# A nanobody interface with a DUF4325 domain-containing protein

A lone cysteine, set among aliphatic side chains on a helix, marks the site on the target, a DUF4325 domain-containing protein from Methylobacteriaceae. All structures and outcomes here are computed, and none rests on a binding measurement.

Target sequence: MVIRIIDIVPGADTGTQGNIVYLCLKKLLETNHVVIVSFEDIETATSSFVNAAFVQLLDVLSFLEFKDRIKVTKSGKQINDMIKTRMLQESSKIAA

Starting nanobody: EVQLVESGGGLVQAGGSLRLSCVASGIILGPFSQAWYRQPPGNERDWVATIFRGLSFSADSVKGRFTVSRDNAKNTLYLQMNSLEPEDTATYYCWDNGNKIWGQGTLVTVSS

Modelled complex:
Amino acid sequence: MVIRIIDIVPGADTGTQGNIVYLCLKKLLETNHVVIVSFEDIETATSSFVNAAFVQLLDVLSFLEFKDRIKVTKSGKQINDMIKTRMLQESSKIAA
Amino acid sequence: EVQLVESGGGLVQAGGSLRLSCVASGIILGPFSQAWYRQPPGNERDWVATIFRGLSFSADSVKGRFTVSRDNAKNTLYLQMNSLEPEDTATYYCWDNGNKIWGQGTLVTVSS
């Protein structure tokens, strides 16, 4: 399953936009083992967006499941760095 | 030429129900994401519910009480609101993400 964030919300700027994407991903993961998430036409993402959309998925997925089941595409360096940093920081807090 | 027009707002007692409609003209809703937002008096506009590719999602504050749906034949988005509470009092706005347009809003007042 491939989705574009820009088709769901106007951008990757707010926590609310991120939460809408999170709820969409959570439903898609019920019927799809892998969801490909495209940042096409989105140049940057805020930490608020990334926390809501992706970090929040750690409430229902392990970090290994997240890496296996969520694939990010068409994202620039800023977006990739933001996602990597936030996910690694939060996964280290959860790991026992 | 392109517009969204909300209707169905009004005064209702707590525990009651309303159905809001959003009729689109000049565009076709079906291939895009649409949403309902609300603005309580003196507050910022809050997300309520979204429909995308036949999937629907709602904010925690309205989950189980509000249902978003779309009738493609009528080019109309709906919000079914049940078990209304005074905290649901707001102006409700329709949003079409495909064309980046807002409706003008319809007022819902829930009295205790």

Numbering is sequential along each chain and follows no antibody scheme. The nanobody's CDR2 and framework Trp47 cover the target helix bearing Cys24, while CDR1 and CDR3 meet the target segment from Ile6 to Pro10. Each trial modifies the best design so far, called the working design, and is compared with it.

## CDR3 beside the target proline

In trial 1, the Lys100Phe variant behaves in the prediction much like the working design. Lys100 only grazes target Ile6 and Pro10, whereas phenylalanine rests against Pro10. The added packing brings no evident benefit, and lysine stays.

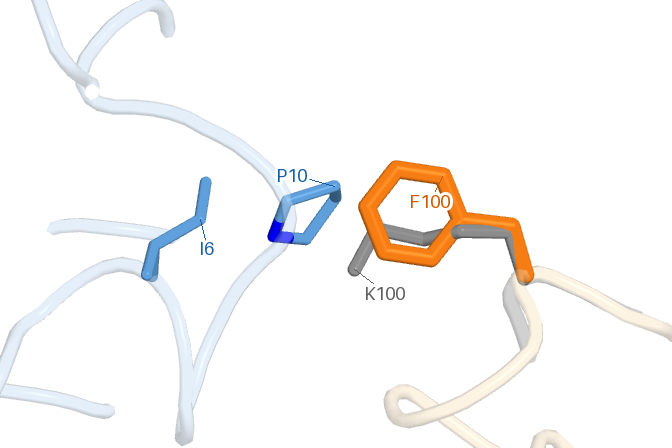
Lys100Phe near target Ile6 and Pro10, with the old side chain gray, the new one orange and target residues blue. Dashes in these pictures mark polar contacts in a single prediction; some don't hold up in repeat predictions, and the text doesn't count them.

In trial 2, the Lys100Trp variant is predicted to associate far less readily. Tryptophan also reaches target Pro10, but the nanobody shifts, separating its Trp95 from that proline and its Trp47 from target Thr16. The larger ring seems to fit only at the expense of existing contacts.

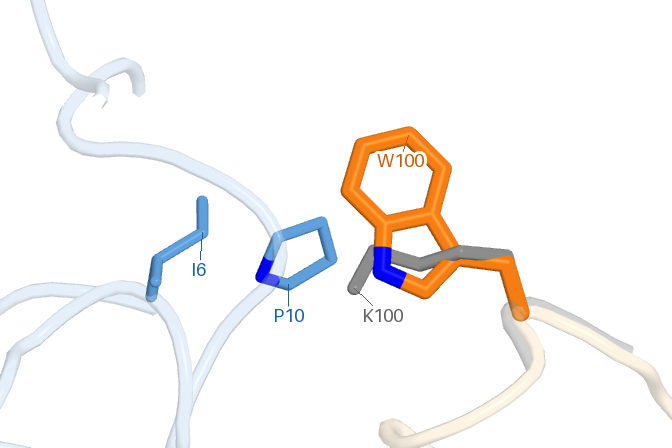
Lys100Trp near target Ile6 and Pro10.

## The center of the site

With Phe52Arg in CDR2, trial 3, predicted binding deteriorates sharply. Phe52 lies against target Ile3, Asp7, Ile8 and Cys24, and the variant cannot be placed reliably. Despite the nearby aspartate, this mostly nonpolar patch probably accommodates a charge poorly.

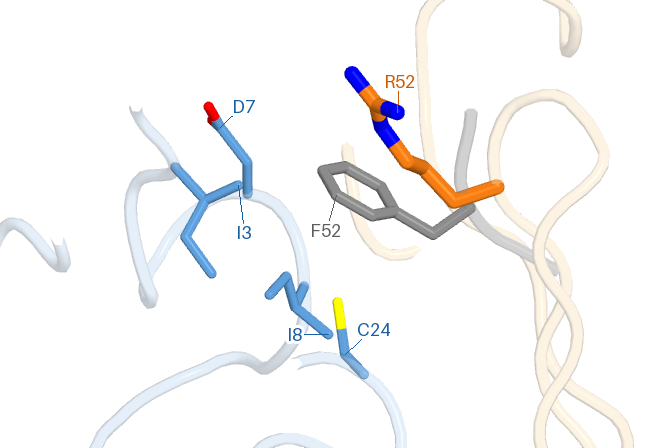
Phe52Arg overlaid on the earlier pose, with target Ile3, Asp7, Ile8 and Cys24.

Trial 4 pairs Phe52Ile with Arg53Tyr, and computed affinity is greatly reduced. Isoleucine retains only the contact with target Ile8. Tyrosine meets target Met1, Ile3 and Cys24 but gives up arginine's hydrogen bond to the target Val2 backbone. Either loss could be responsible.

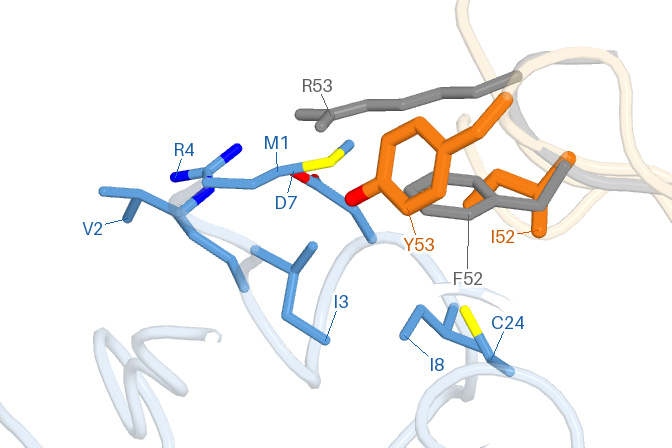
Phe52Ile and Arg53Tyr with target residues including Met1, Val2, Ile3, Ile8 and Cys24.

In trial 5, the CDR1 variant Ser33Gly is modelled as a weaker binder. Serine touches target Ile8 and hydrogen-bonds to its backbone, whereas glycine makes only a main-chain hydrogen bond with target Asp7. That bond apparently cannot replace the serine contacts, so the starting sequence remains the working design.

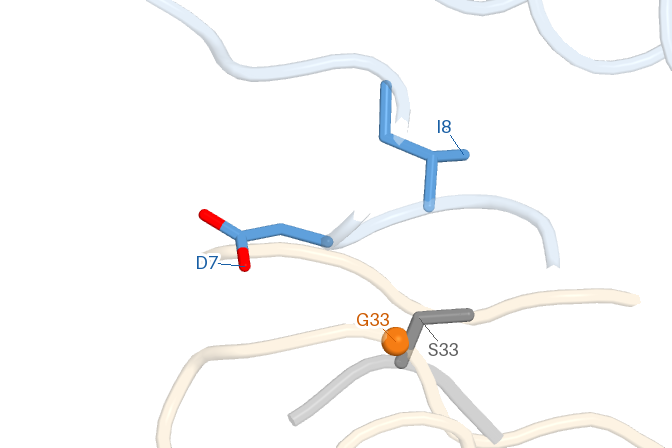
Ser33Gly beside target Asp7 and Ile8.

## CDR2 along the target helix

In trial 6, the Phe57Met variant is expected to associate more readily. Both side chains lie against target Leu23, Cys24 and Lys27, so the contacts alone do not explain the gain. Flexible methionine may follow the helix surface better than a rigid ring. Met57 is carried forward.

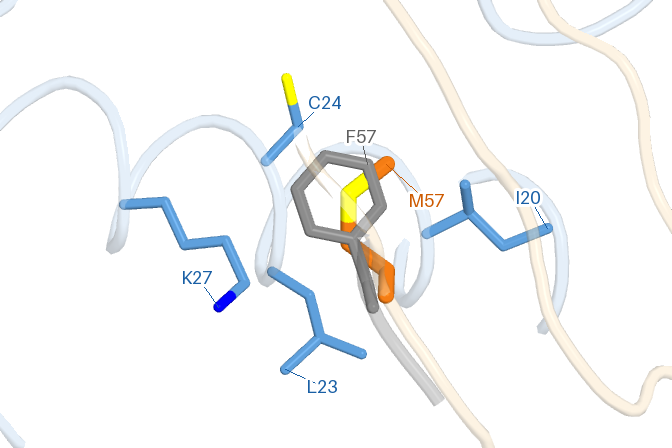
Phe57Met with target Ile20, Leu23, Cys24 and Lys27.

With Ser58Tyr, trial 7, predicted binding persists essentially unchanged. Either residue merely brushes target Leu23, suggesting a peripheral position. Binder Lys100, which by now rests on target Pro10, loses that contact without evident net cost. Serine is retained.

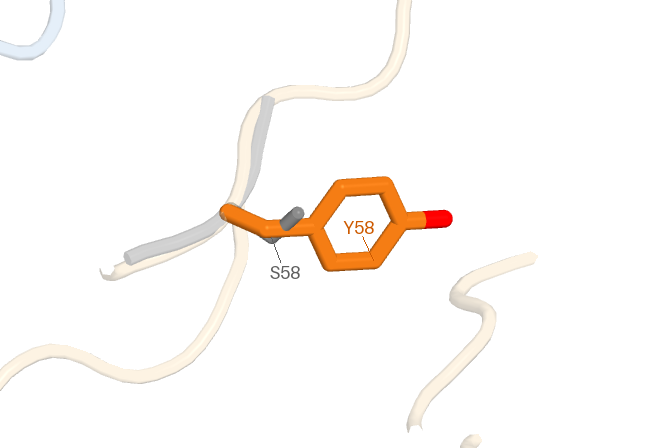
Ser58Tyr, with no target residue near enough to be drawn.

After Met57Tyr, trial 8, computed affinity falls steeply. Methionine's fit against target Leu23, Cys24 and Lys27 gives way to an uncertain placement. Tyrosine restores a rigid ring and adds a hydroxyl that may be costly to bury.

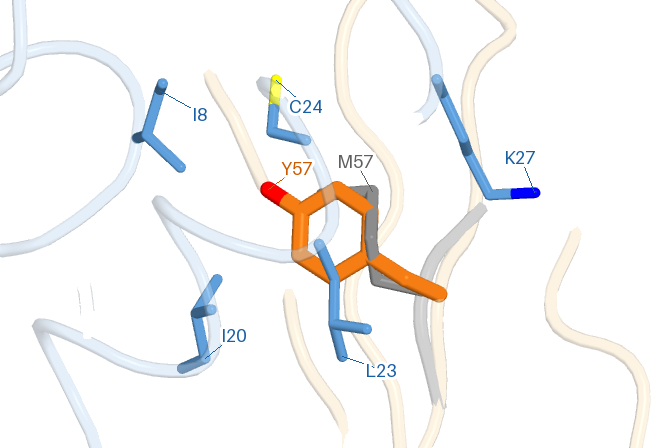
Met57Tyr overlaid on the earlier pose, with target Ile8, Ile20, Leu23, Cys24 and Lys27.

Trial 9 combines Thr50Tyr and Phe52Asp, giving a severely compromised binder in the prediction. Thr50 ordinarily touches target Ile20, and Phe52 covers target Asp7, Ile8 and Cys24, but the variant has no dependable pose. Crowding by tyrosine and repulsion between the aspartates are both plausible causes.

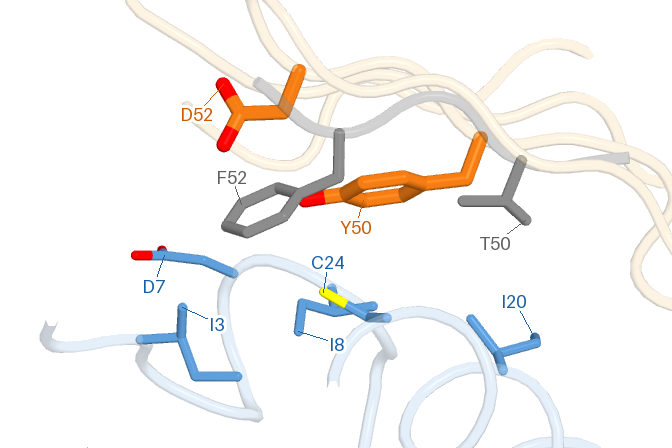
Thr50Tyr and Phe52Asp with target Ile3, Asp7, Ile8, Ile20 and Cys24.

In trial 10, the variant carrying Thr50Val and, in CDR3, Trp95Ile is predicted to associate much less readily. The original residues meet target Ile20 and Pro10, respectively, and their replacements cannot be located with confidence. Valine removes a hydroxyl and isoleucine removes an aromatic face suited to proline, but these effects are not separated.

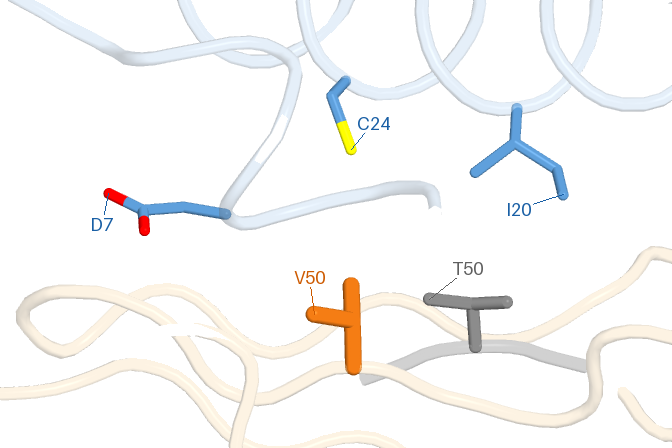
Thr50Val with target Asp7, Ile20 and Cys24.

## Loops against the target backbone

With Ser33Lys and Asn97Trp, trial 11, modelled binding deteriorates greatly. Ser33 hydrogen-bonds to the target backbone at Asp7 and Ile8, while Asn97 of CDR3 does so at Ile6 and Asp7 and touches target Val9. No reliable complex emerges, perhaps because one or both larger residues prevent this close approach.

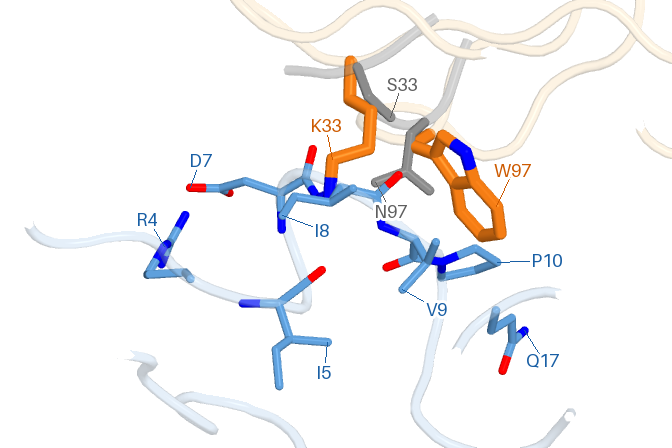
Ser33Lys and Asn97Trp overlaid on the earlier pose, with target residues including Asp7, Ile8, Val9 and Pro10.

Trial 12 introduces Gln34Asp and Lys100Arg, and predicted affinity improves. Position 34 in CDR1 makes no persistent target contact before or after. Arginine keeps lysine's packing against target Pro10 and adds a hydrogen bond to its backbone. That bond could explain the gain, although neither substitution is tested alone. Both join the working design.

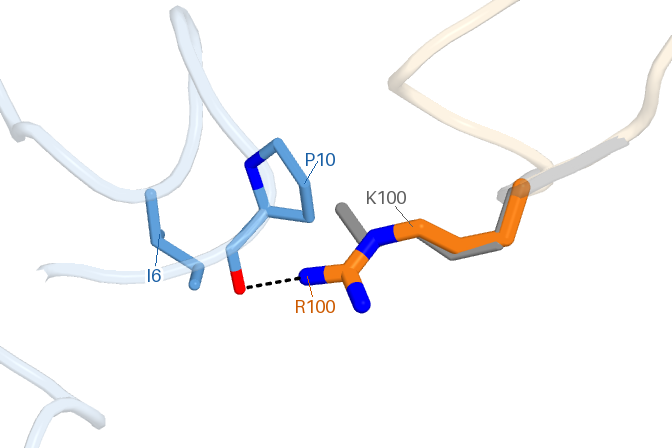
Lys100Arg near target Ile6 and Pro10.

In trial 13, the Phe52Lys variant is modelled as a much poorer binder. The ring, now resting on target Asp7 and Ile8, is removed, and the pose becomes uncertain. As with arginine, a charged chain seems a poor substitute for a broad nonpolar face.

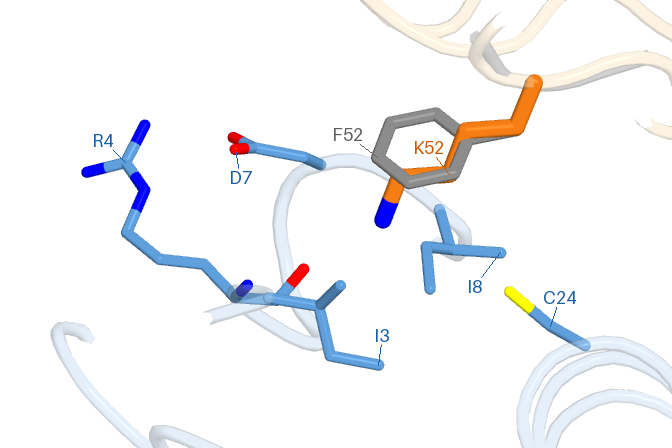
Phe52Lys overlaid on the earlier pose, with target Ile3, Arg4, Asp7, Ile8 and Cys24.

In trial 14, the CDR1 variant Phe32Ala is expected to associate more readily. Alanine preserves the contact with target Asp7, and binder Ser33 gains a further hydrogen bond to that residue's backbone. Removing the ring may let the loop settle more closely. Ala32 is adopted.

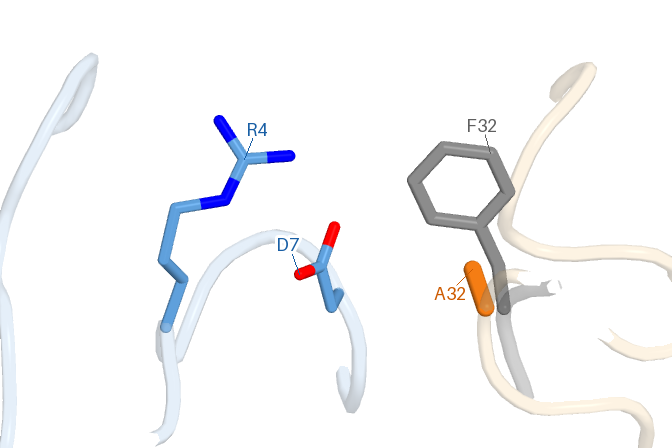
Phe32Ala beside target Arg4 and Asp7.

## The far end of the helix

With Leu55Met in CDR2, trial 15, computed binding stays about the same. Methionine keeps leucine's contacts with target Lys27 and Leu28 and also reaches Cys24. Either nonpolar chain appears adequate, and leucine remains.

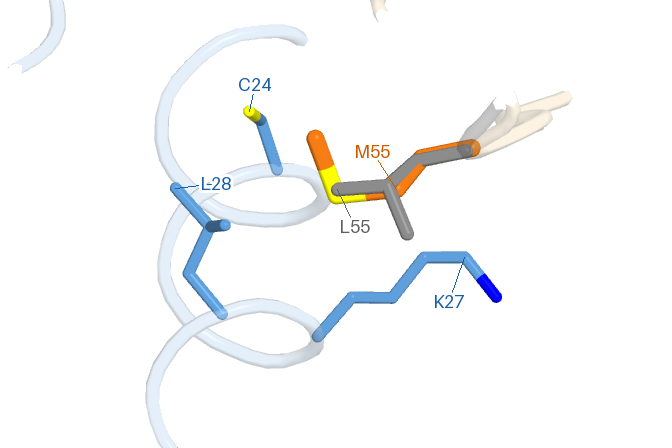
Leu55Met with target Cys24, Lys27 and Leu28.

## CDR1 opposite target Asp7 and Ile8

After Ser33Leu, trial 16, predicted affinity is greatly reduced. Serine's hydrogen bonds to target Asp7 and Ile8 disappear, leucine finds no lasting contact, and binder Ala32 parts from Asp7. The bulkier side chain probably pushes the loop away.

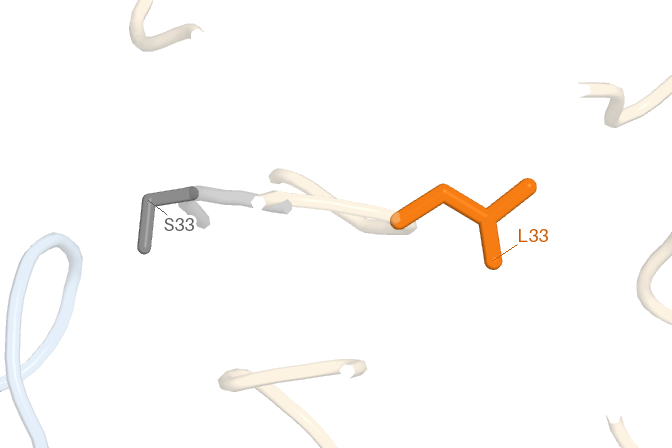
Ser33Leu with the old binder overlaid on the new pose and no target residue near enough to be drawn.

In trial 17, the Ser33Asn variant behaves in the prediction as a severely compromised binder. Where serine anchors the loop to target Asp7 and Ile8, asparagine yields no trustworthy placement. Polarity alone appears insufficient without serine's size and geometry, and Ser33 stays.

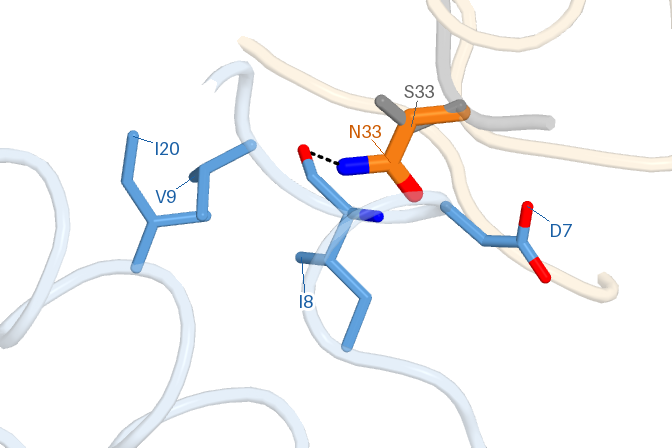
Ser33Asn with target Asp7, Ile8, Val9 and Ile20.

## The whole interface

The best design carries Phe32Ala, Gln34Asp, Phe57Met and Lys100Arg. It has a confidently modelled interface and is predicted to bind far better than the starting nanobody.

Final sequence: EVQLVESGGGLVQAGGSLRLSCVASGIILGPASDAWYRQPPGNERDWVATIFRGLSMSADSVKGRFTVSRDNAKNTLYLQMNSLEPEDTATYYCWDNGNRIWGQGTLVTVSS

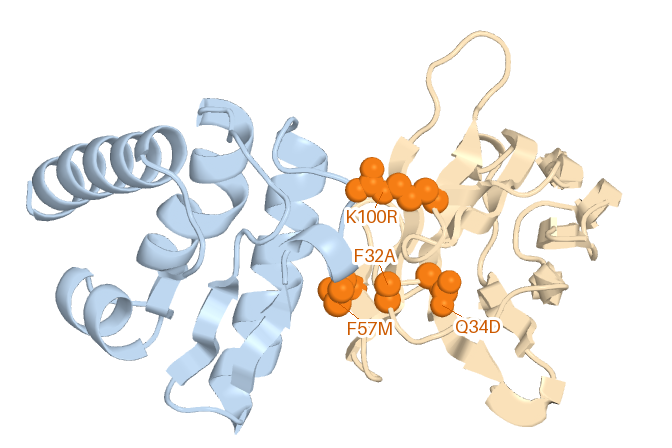
The final complex, with the target pale blue, the binder pale orange and side chains that differ from the start as orange spheres.

The predictions favor a binder that combines nonpolar packing with hydrogen bonds to the target backbone. On the binder, this means aromatic Phe52 at the center, flexible Met57 against the helix, leucine or methionine at 55, and small Ala32 beside the compact, hydrogen-bonding Ser33. Arg100 is favored in combination with Asp34. Binder Trp47, Thr50 and Trp95 supply further packing, and Arg53 and Asn97 further backbone bonds, though none is varied alone. The predictions argue against charge at 52, tyrosine at 57, tryptophan at 100, and either removing or enlarging the side chain at 33.